# Nanobody changes against a CHCH domain-containing protein

The target is a CHCH domain-containing protein from Caryophyllales.

Target sequence: MAASAVDAVGEPIPTSAVLMASSKHIGLRCHGENVEFLKCKKKDSNPEKCLDKGNQVTRCVFGLLRDLHQRCTKEMDSYVGCMYYHTNEFDLCRKEQQEFEKACPLE

Starting nanobody, numbered sequentially rather than by an antibody scheme: QVQLVESGGGLVQAGGSLRLSCAASGFDVSKLNMYWYRQAPGKEREWVAAILTIGGSTEYADSVKGRFTISRDNAKNTVYLQMNSLKPEDTAVYYCYVLIPKDYWGQGTQVTVSA

Here is the predicted structure of the unmutated complex.
Amino acid sequence: MAASAVDAVGEPIPTSAVLMASSKHIGLRCHGENVEFLKCKKKDSNPEKCLDKGNQVTRCVFGLLRDLHQRCTKEMDSYVGCMYYHTNEFDLCRKEQQEFEKACPLE
Amino acid sequence: QVQLVESGGGLVQAGGSLRLSCAASGFDVSKLNMYWYRQAPGKEREWVAAILTIGGSTEYADSVKGRFTISRDNAKNTVYLQMNSLKPEDTAVYYCYVLIPKDYWGQGTQVTVSA
């Protein structure tokens, strides 16, 4: 899933390669924030009323991505680099994925 | 295909400044984390600075924090290292680095800081 948001100060959003490489970790770590956002949207169709919940999802994702980079720097760079080079072809990056998940296990 | 070419090194007096450039080809510098390393004679190569794709954040080794600034110019596909308040212990060959998924290093540029 490619990032679609830009923060309020114009900071770069994560690239598609970063998001695709980290997608399993994002799905597990930020599940609760995503559920709260979806609950808000279900209650109220006005998107402005759920901006706070949406911001919580974004903060969770950025926080997770920084944490992953600090804990498994080389392995994350290698997997992201592979995904970038092969245009997000997971099958071509299995070795890099395995090394990344070994260094930064899924919960 | 992937190539990194450093430039901007030279001889400078302590307290002076230099700006190093890393011209990249074969990939987009805005899409991947980019790093500067250095290697002084007889020592192991050590990390100096990083510019990350996540939020545009930068990180520095403690020894250079507050004196060096990493940046990039996406239009020129180039990463910079601005080095201020240089000290003799900053003398080293400086290398640009990226991982895709293989390690790619430039040939290095010599920085010499005289007392």
């Amino acid at each position: 899933m490619a990032a679609s948001a830009v923060d309020a100060v114009g900071e770069p959003i994560p690239t598609s390669a970063v998001l695709m490489a980290s997608s399993k970790h994002i799905g597990l770590r930020c599940h609760g924030e995503n559920v709260e956002f979806l609950k808000c949207k279900k209650k109220d169709s006005n998107p402005e009323k759920c901006l706070d919940k949406g911001n919580q999802v974004t903060r969770c994702v950025f926080g997770l991505l920084r944490d992953l980079h600090q804990r498994c720097t080389k392995e994350m760079d290698s997997y992201v680099g592979c995904m970038y080079y092969h245009t997000n072809e997971f099958d071509l990056c299995r070795k890099e994925q395995q090394e990344f998940e070994k260094a930064c296990p899924l919960e | 295909q992937v190539q990194l070419v450093e430039s901007g090194g030279g001889l400078v007096q302590a307290g002076g400044s230099l700006r190093l450039s890393c011209a990249a080809s074969g990939f987009d510098v805005s899409k991947l984390n980019m790093y500067w390393y250095r290697q002084a004679p007889g020592k192991e190569r050590e990390w100096v600075a990083a510019i990350l794709t996540i939020g545009g954040s930068t990180e520095y080794a403690d020894s250079v924090k507050g004196r060096f600034t990493i940046s990039r110019d996406n239009a020129k596909n180039t990463v910079y290292l601005q080095m201020n308040s240089l000290k003799p212990e900053d003398t080293a060959v400086y290398y640009c680095y990226v991982l895709i998924p293989k390690d790619y290093w430039g040939q290095g540029t010599q920085v010499t800081v005289s007392a």

All structures and effects described here come from computational prediction, and none has been confirmed by experiment.

## CDR1 and its neighboring loops

What does the change p.Asp28Ile do to CDR1 of the starting nanobody? Predicted affinity is essentially unchanged. Both Asp28 and Ile28 hydrogen-bond to target Tyr84 through the backbone, which probably explains why such different side chains serve equally well. Binder Leu99 loses its contact with target Lys74 at no evident cost. The parent, meaning the best design so far, is replaced only when a mutant improves on it, so it stays.

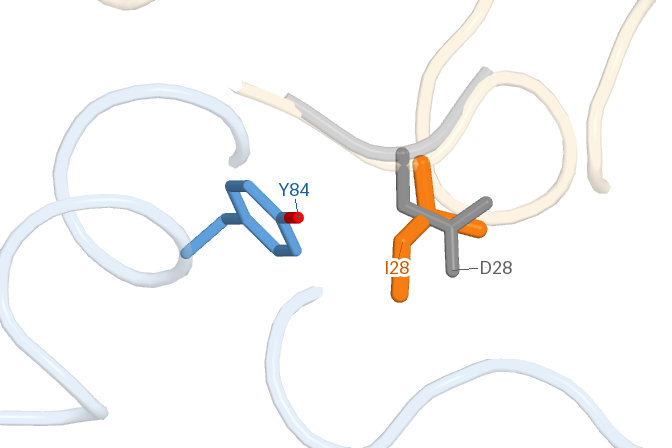
The change p.Asp28Ile beside target Tyr84, with the old side chain gray, the new one orange and target residues blue. Each close-up shows one of several predicted models, with close polar atoms joined by dashes; the text counts only contacts that most of the models share.

How does a mutant combining p.Leu32Tyr, p.Ile54Gly and p.Leu99Phe fare? Predicted affinity falls sharply, and the model cannot place the nanobody reliably. In the parent, Leu32 of CDR1 rests on target Tyr84, Ile54 of CDR2 on target Leu65, and Leu99 of CDR3 on target Lys74, Asp77 and Ser78. The new rings could crowd the interface and glycine could leave a hollow, but this mutant cannot separate those effects.

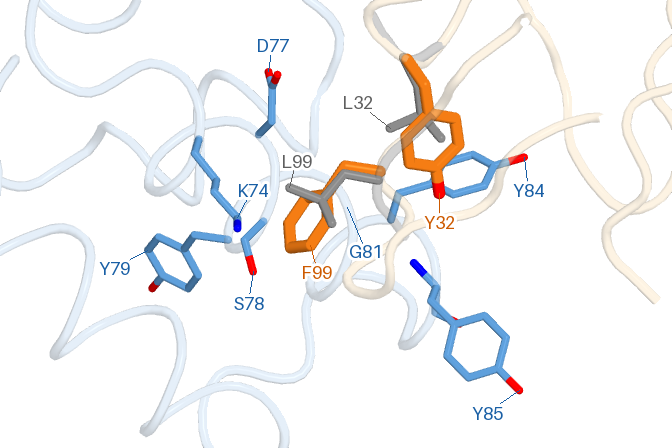
The changes p.Leu99Phe and p.Leu32Tyr overlaid on the parent's pose, near target Lys74, Asp77, Ser78 and Tyr84.

What follows from p.Leu32Phe, p.Tyr35Phe and p.Ile54Phe together? Predicted binding is far weaker, with no dependable arrangement of the two chains. Tyr35 in CDR1 hydrogen-bonds to target His69 and Asp77, and phenylalanine lacks the hydroxyl for this. The other two changes put rigid rings where branched side chains meet target Tyr84 and Leu65. Lost hydrogen bonds, poor fit or both may be responsible.

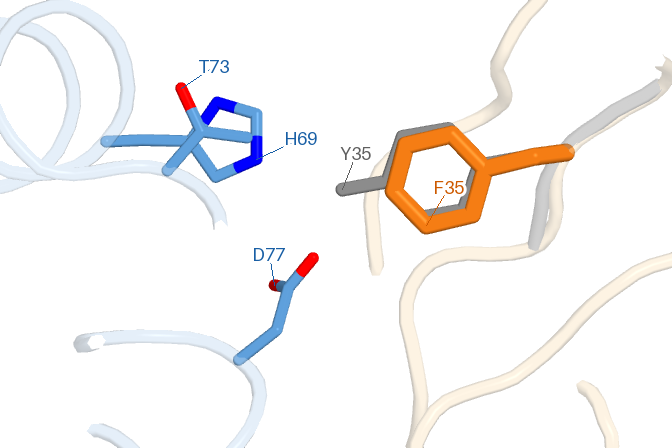
The change p.Tyr35Phe overlaid on the parent's pose, near target His69, Thr73 and Asp77.

How does CDR1 respond to p.Lys31Trp alone? The change is predicted to be very harmful, and it leaves the binding position uncertain. Lys31 lies against target Tyr84, where its slender, flexible chain can adapt to the ring. The broad, rigid indole of tryptophan may not fit the same space.

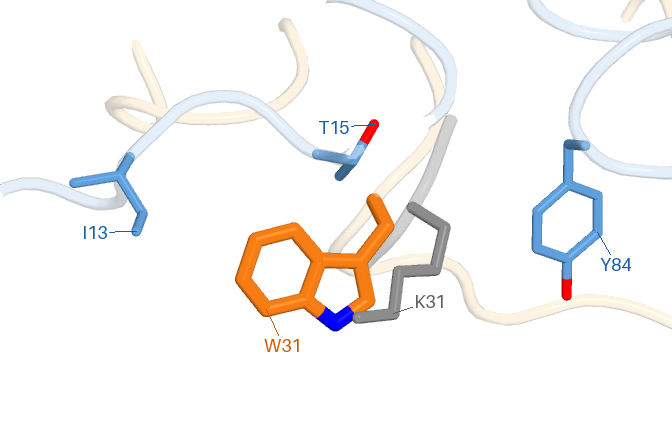
The change p.Lys31Trp overlaid on the parent's pose, near target Ile13, Thr15 and Tyr84.

What is the joint effect of p.Leu32Gln, p.Gly55Asp and p.Leu99Tyr? Predicted affinity is much lower, and no convincing complex emerges. Glutamine makes the contact with target Tyr84 more polar, while tyrosine adds a ring beside target Asp77 and Ser78. Gly55 in CDR2 only grazes target Glu11, Pro12 and Arg66, so an aspartate there could meet either charge or strain the loop. No single change can be blamed.

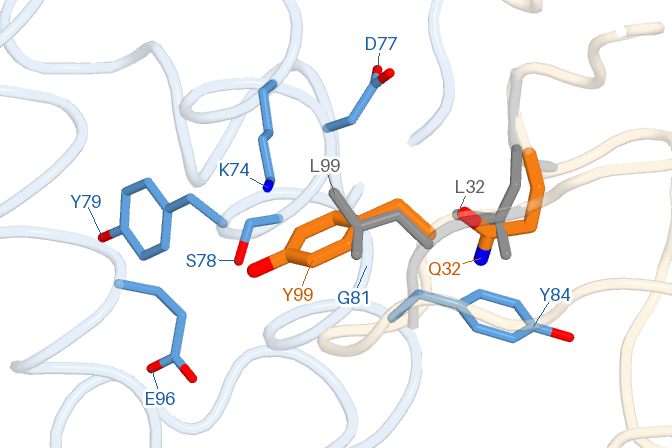
The changes p.Leu99Tyr and p.Leu32Gln overlaid on the parent's pose, near target Lys74, Asp77, Ser78 and Tyr84.

What happens with p.Ile100Ser in CDR3? Predicted binding is much weaker, and the modelled pose becomes unreliable. Ile100 fits against target Gly81 and Tyr85. A glycine in a helix leaves room that a partner's hydrophobic side chain can fill, and small, polar serine probably leaves that room empty.

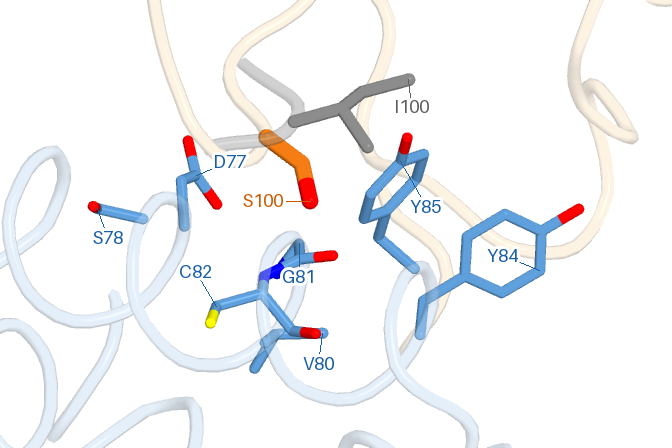
The change p.Ile100Ser overlaid on the parent's pose, near target Val80, Gly81, Tyr84 and Tyr85.

## The edges of the interface

What does p.Thr53Val do in CDR2? It is predicted to be harmless, but brings no gain. Thr53 just brushes target Val18, whereas valine, nearly the same shape with a methyl replacing the hydroxyl, settles against it. The closer hydrophobic contact is apparently too small to matter here, and the parent keeps threonine.

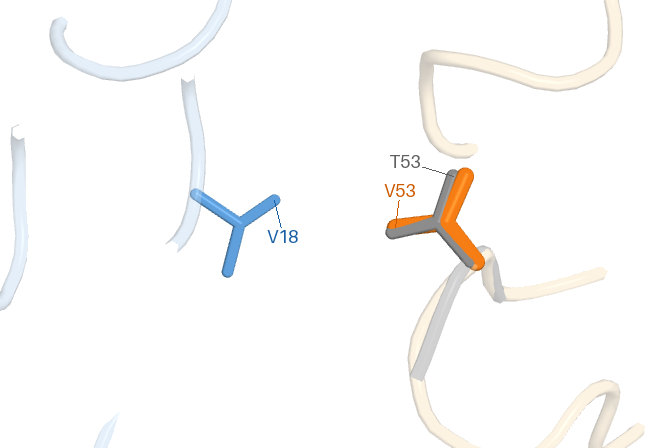
The change p.Thr53Val beside target Val18.

How does the charge reversal p.Glu59Lys affect the design? Predicted affinity falls, and the mutant's placement is doubtful. Glu59 in CDR2 makes only a glancing contact with target Gln70, which does not explain the loss. One possibility is that added positive charge is unwelcome near a helix that also carries target Arg66.

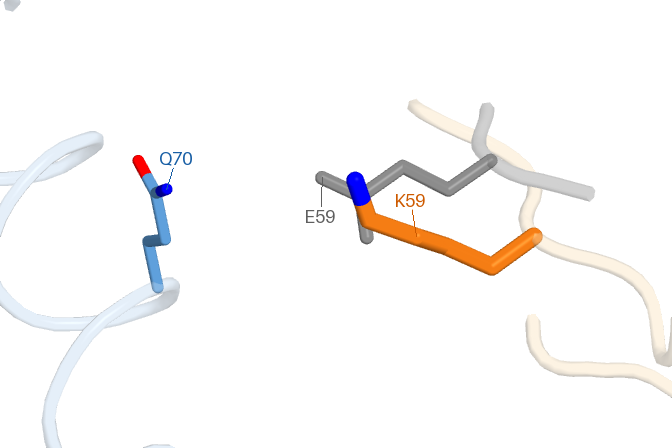
The change p.Glu59Lys beside target Gln70.

What about p.Lys102Arg in CDR3? Predicted binding stays about level. Neither side chain makes a lasting contact with the target, and the charge is preserved, so little is likely to be at stake. Binder Leu99 again lets go of target Lys74, and the change is not kept.

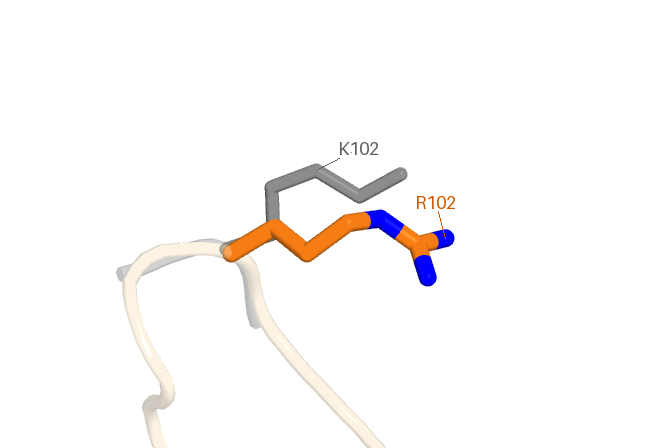
The change p.Lys102Arg, with no target residue close enough to draw.

What does p.Lys31Met bring to CDR1? Predicted affinity hardly moves, so lysine stays. Methionine preserves the contact with target Tyr84 and adds one with target Thr15. Set beside the tryptophan mutant, this suggests that position 31 suits a slim, flexible chain and, in this parent, does not need a charge.

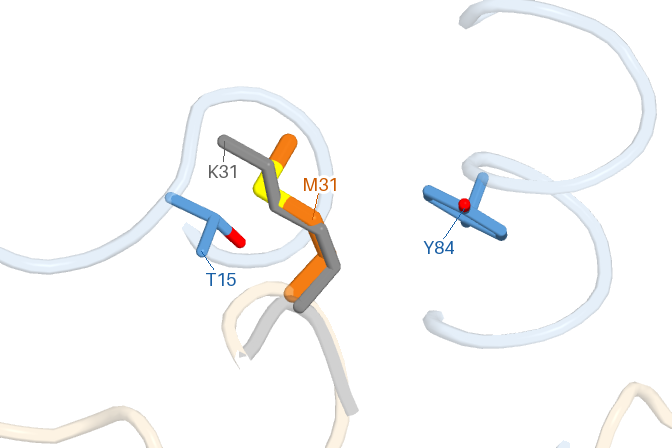
The change p.Lys31Met beside target Thr15 and Tyr84.

## Along the target's helices

How does a mutant with p.Asn33Ser, p.Ile54Gly and p.Pro101Arg compare with the parent? Its predicted affinity is far lower, and the model finds no trustworthy pose. Serine may be too short to repeat the hydrogen bonds from Asn33 in CDR1 to target His69 and Asp77. Glycine removes the side chain touching target Leu65, and arginine puts a long, charged group where Pro101 in CDR3 meets target Ser78, Cys82 and Glu96. Any of these could contribute.

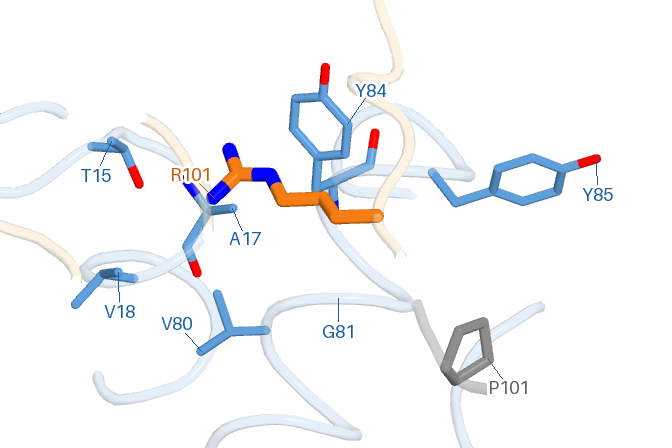
The change p.Pro101Arg overlaid on the parent's pose, near target Gly81, Tyr84 and Tyr85.

What does p.Ile54Gly do by itself? Predicted affinity falls steeply, again without a well-defined complex. Removing the isoleucine takes away hydrophobic contact with target Leu65 and may also loosen CDR2. This change alone could account for both earlier mutants that contain it, so those say little about their other changes.

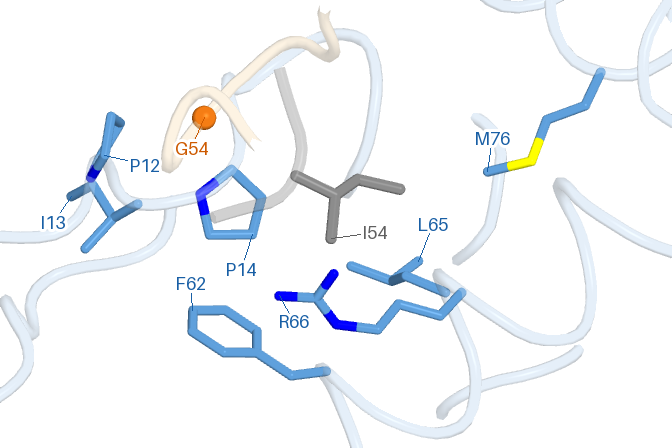
The change p.Ile54Gly overlaid on the parent's pose, near target Phe62, Leu65 and Arg66.

What is the effect of p.Asn33Tyr? It is predicted to be severely harmful, and the model is unsure where the nanobody sits. The compact amide of Asn33 hydrogen-bonds to both His69 and Asp77 of the target. Tyrosine can form hydrogen bonds too, but its hydroxyl lies beyond a large ring, probably too far out to serve the same partners.

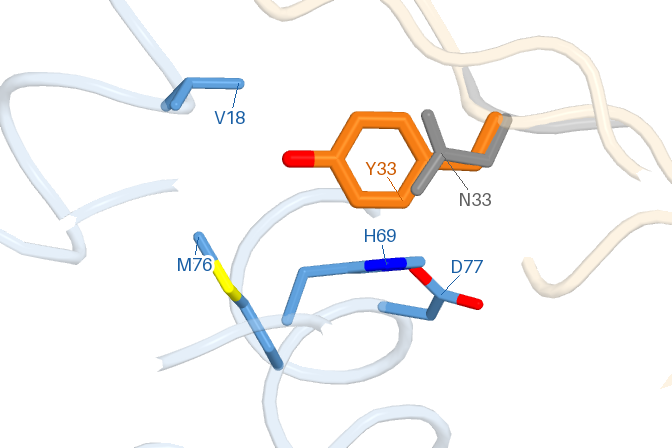
The change p.Asn33Tyr near target Val18, His69, Met76 and Asp77.

How does CDR3 respond to p.Pro101His? Predicted binding is stronger, and this mutant becomes the parent. The proline's contacts with target Ser78, Cys82 and Glu96 give way to histidine lying against target Tyr85. A ring-to-ring contact may suit this spot better, and removing proline may also let the loop adjust. Touching fewer residues need not make a design worse.

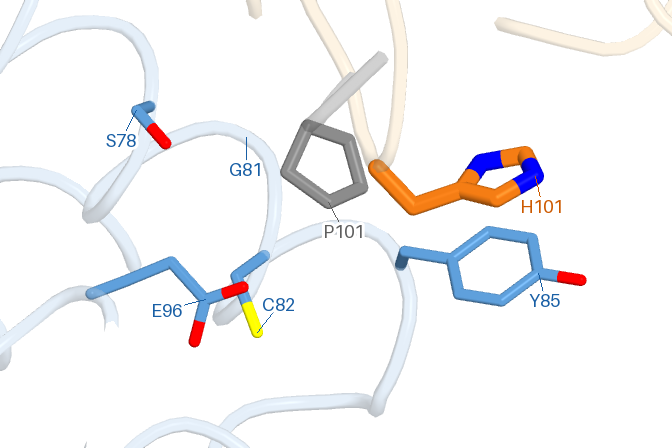
The change p.Pro101His among target Ser78, Gly81, Cys82, Tyr85 and Glu96.

## CDR2, target Arg66 and the target's N-terminal segment

With His101 in place, what does p.Ser57Asp do? Predicted affinity rises, and the change is carried forward. Ser57 has no persistent partner, whereas aspartate forms a salt bridge with target Arg66. Binder Asn33 and Tyr35 both lose their hydrogen bonds to target His69, but the new charge pair seems to outweigh that loss.

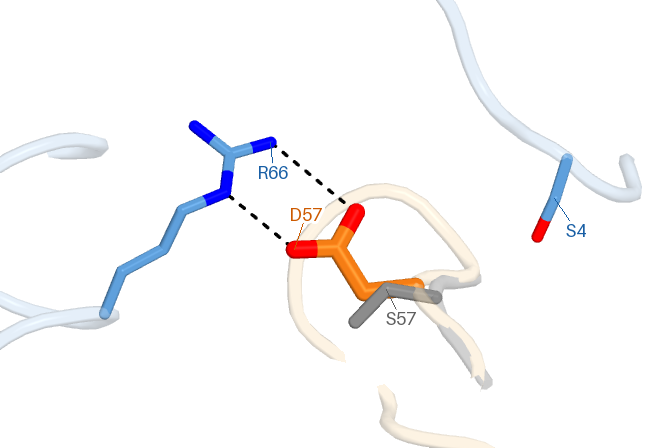
The change p.Ser57Asp near target Ser4 and Arg66.

What comes of adding p.Asp28Glu, p.Thr53Val and p.Gly56Val together? Predicted affinity is higher, and all three pass into the new parent. The longer Glu28 keeps the backbone hydrogen bond to target Tyr84 and adds another to the same residue. Val53 sits against target Thr15, as Thr53 does by this stage, and Val56 reaches target Ile13 where glycine has no stable contact.

Elsewhere, binder Lys31 trades contact with target Thr15 for a salt bridge to target Glu11, and binder Asn33 and Tyr35 regain their bonds to target His69. Although p.Thr53Val is neutral in the starting design, none of the three is tested alone in this parent, so the gain belongs to the set.

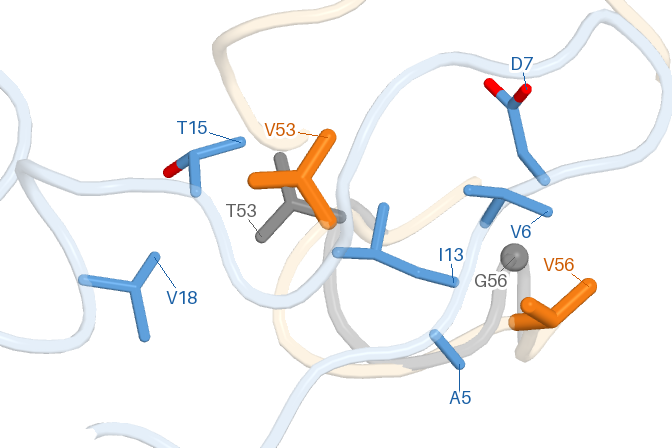
The changes p.Thr53Val and p.Gly56Val near target Ile13, Thr15 and Val18.

How does p.Val53Ser affect this parent? Predicted binding is weaker, so valine remains. Serine loses the contact with target Thr15 and only skims target Val18. Binder Asp57 lies more closely against target Arg66, but Glu28 loses its extra bond to target Tyr84, Lys31 its salt bridge to target Glu11, and Tyr35 its bond to target His69. Since threonine and valine perform alike earlier, the missing branched bulk is a likelier cause than the hydroxyl.

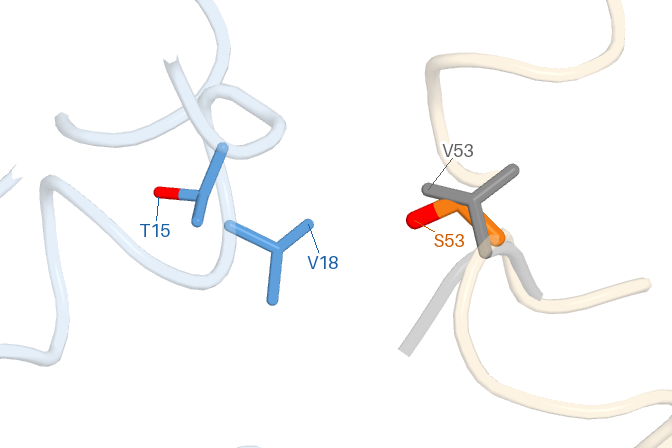
The change p.Val53Ser beside target Thr15 and Val18.

## CDR3 and CDR1 around target Lys74 to Tyr84

What does p.Leu99Arg do in CDR3? The change is predicted to be harmless without being helpful, and leucine is retained. Arginine keeps the contacts with target Asp77 and Ser78 and adds a hydrogen bond to Ser78. However, binder Val56 parts from target Ile13, binder Ile100 from target Gly81, and the framework's Asn74 loses a hydrogen bond to target Asp7. These losses may cancel the local gain.

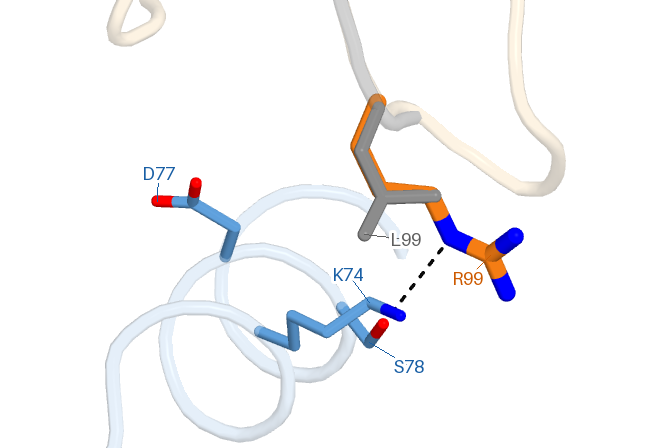
The change p.Leu99Arg near target Lys74, Asp77 and Ser78.

How do p.Phe27Leu, p.Ser30Asp and p.Asp103Pro act in combination? Predicted affinity falls a long way, with no credible docked structure, and the parent stands. In CDR1, leucine replaces a ring that lies on target Tyr84, and aspartate brings negative charge where Ser30 lightly touches target Glu11 and Thr15. In CDR3, proline removes the salt bridge from Asp103 to target Lys74 and constrains the backbone. Each is a plausible cause, and none is isolated.

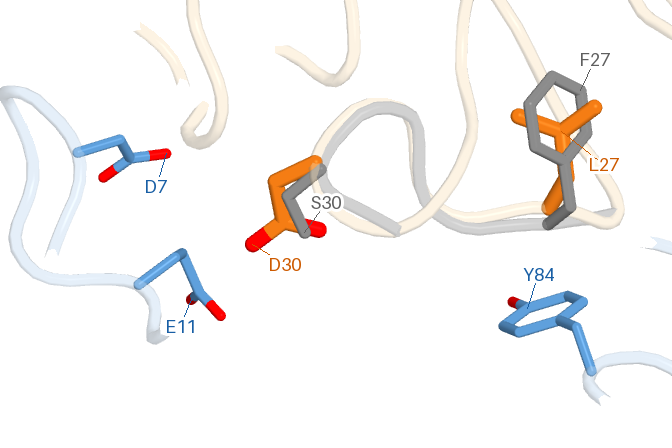
The changes p.Ser30Asp and p.Phe27Leu overlaid on the parent's pose, near target Asp7, Glu11 and Tyr84.

## The interface as a whole

The best design carries p.Asp28Glu, p.Thr53Val, p.Gly56Val, p.Ser57Asp and p.Pro101His. Its predicted binding is far stronger than the starting nanobody's, although the modelled interface is only moderately certain.

Final sequence: QVQLVESGGGLVQAGGSLRLSCAASGFEVSKLNMYWYRQAPGKEREWVAAILVIGVDTEYADSVKGRFTISRDNAKNTVYLQMNSLKPEDTAVYYCYVLIHKDYWGQGTQVTVSA

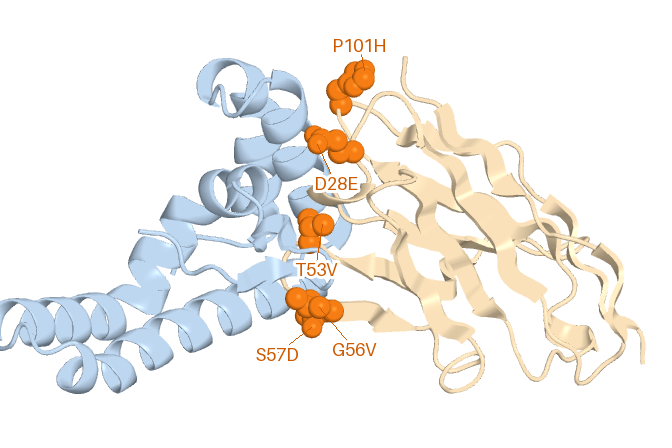
The whole final complex, with the target pale blue, the binder pale orange and side chains that differ from the start as orange spheres.

The predictions favor a binder that holds the target's helices with fitted hydrophobic groups and well-placed polar ones. Single changes support Ile54 against target Val18, Leu65 and His69, Ile100 against target Gly81 and Tyr85, and a compact Asn33 bonding to target His69 and Asp77. Binder Tyr35 shares those polar partners, and Phe27 and Leu32 cover target Tyr84, though these three are only ever changed in combinations.

Around this core, the predictions favor histidine at 101 against target Tyr85, aspartate at 57 opposite target Arg66, a branched side chain at 53 and a slim, flexible one at 31. Glu28 and Val56 are supported as part of a set, and Asp103 pairs with target Lys74. Positions 28, 99 and 102 each tolerate a substitution with little effect.

The predictions argue against shrinking positions 53, 54 or 100, placing large rings at 31 or 33, and reversing the charge at 59. They also show that a new contact need not raise predicted affinity, especially when others are lost along with it.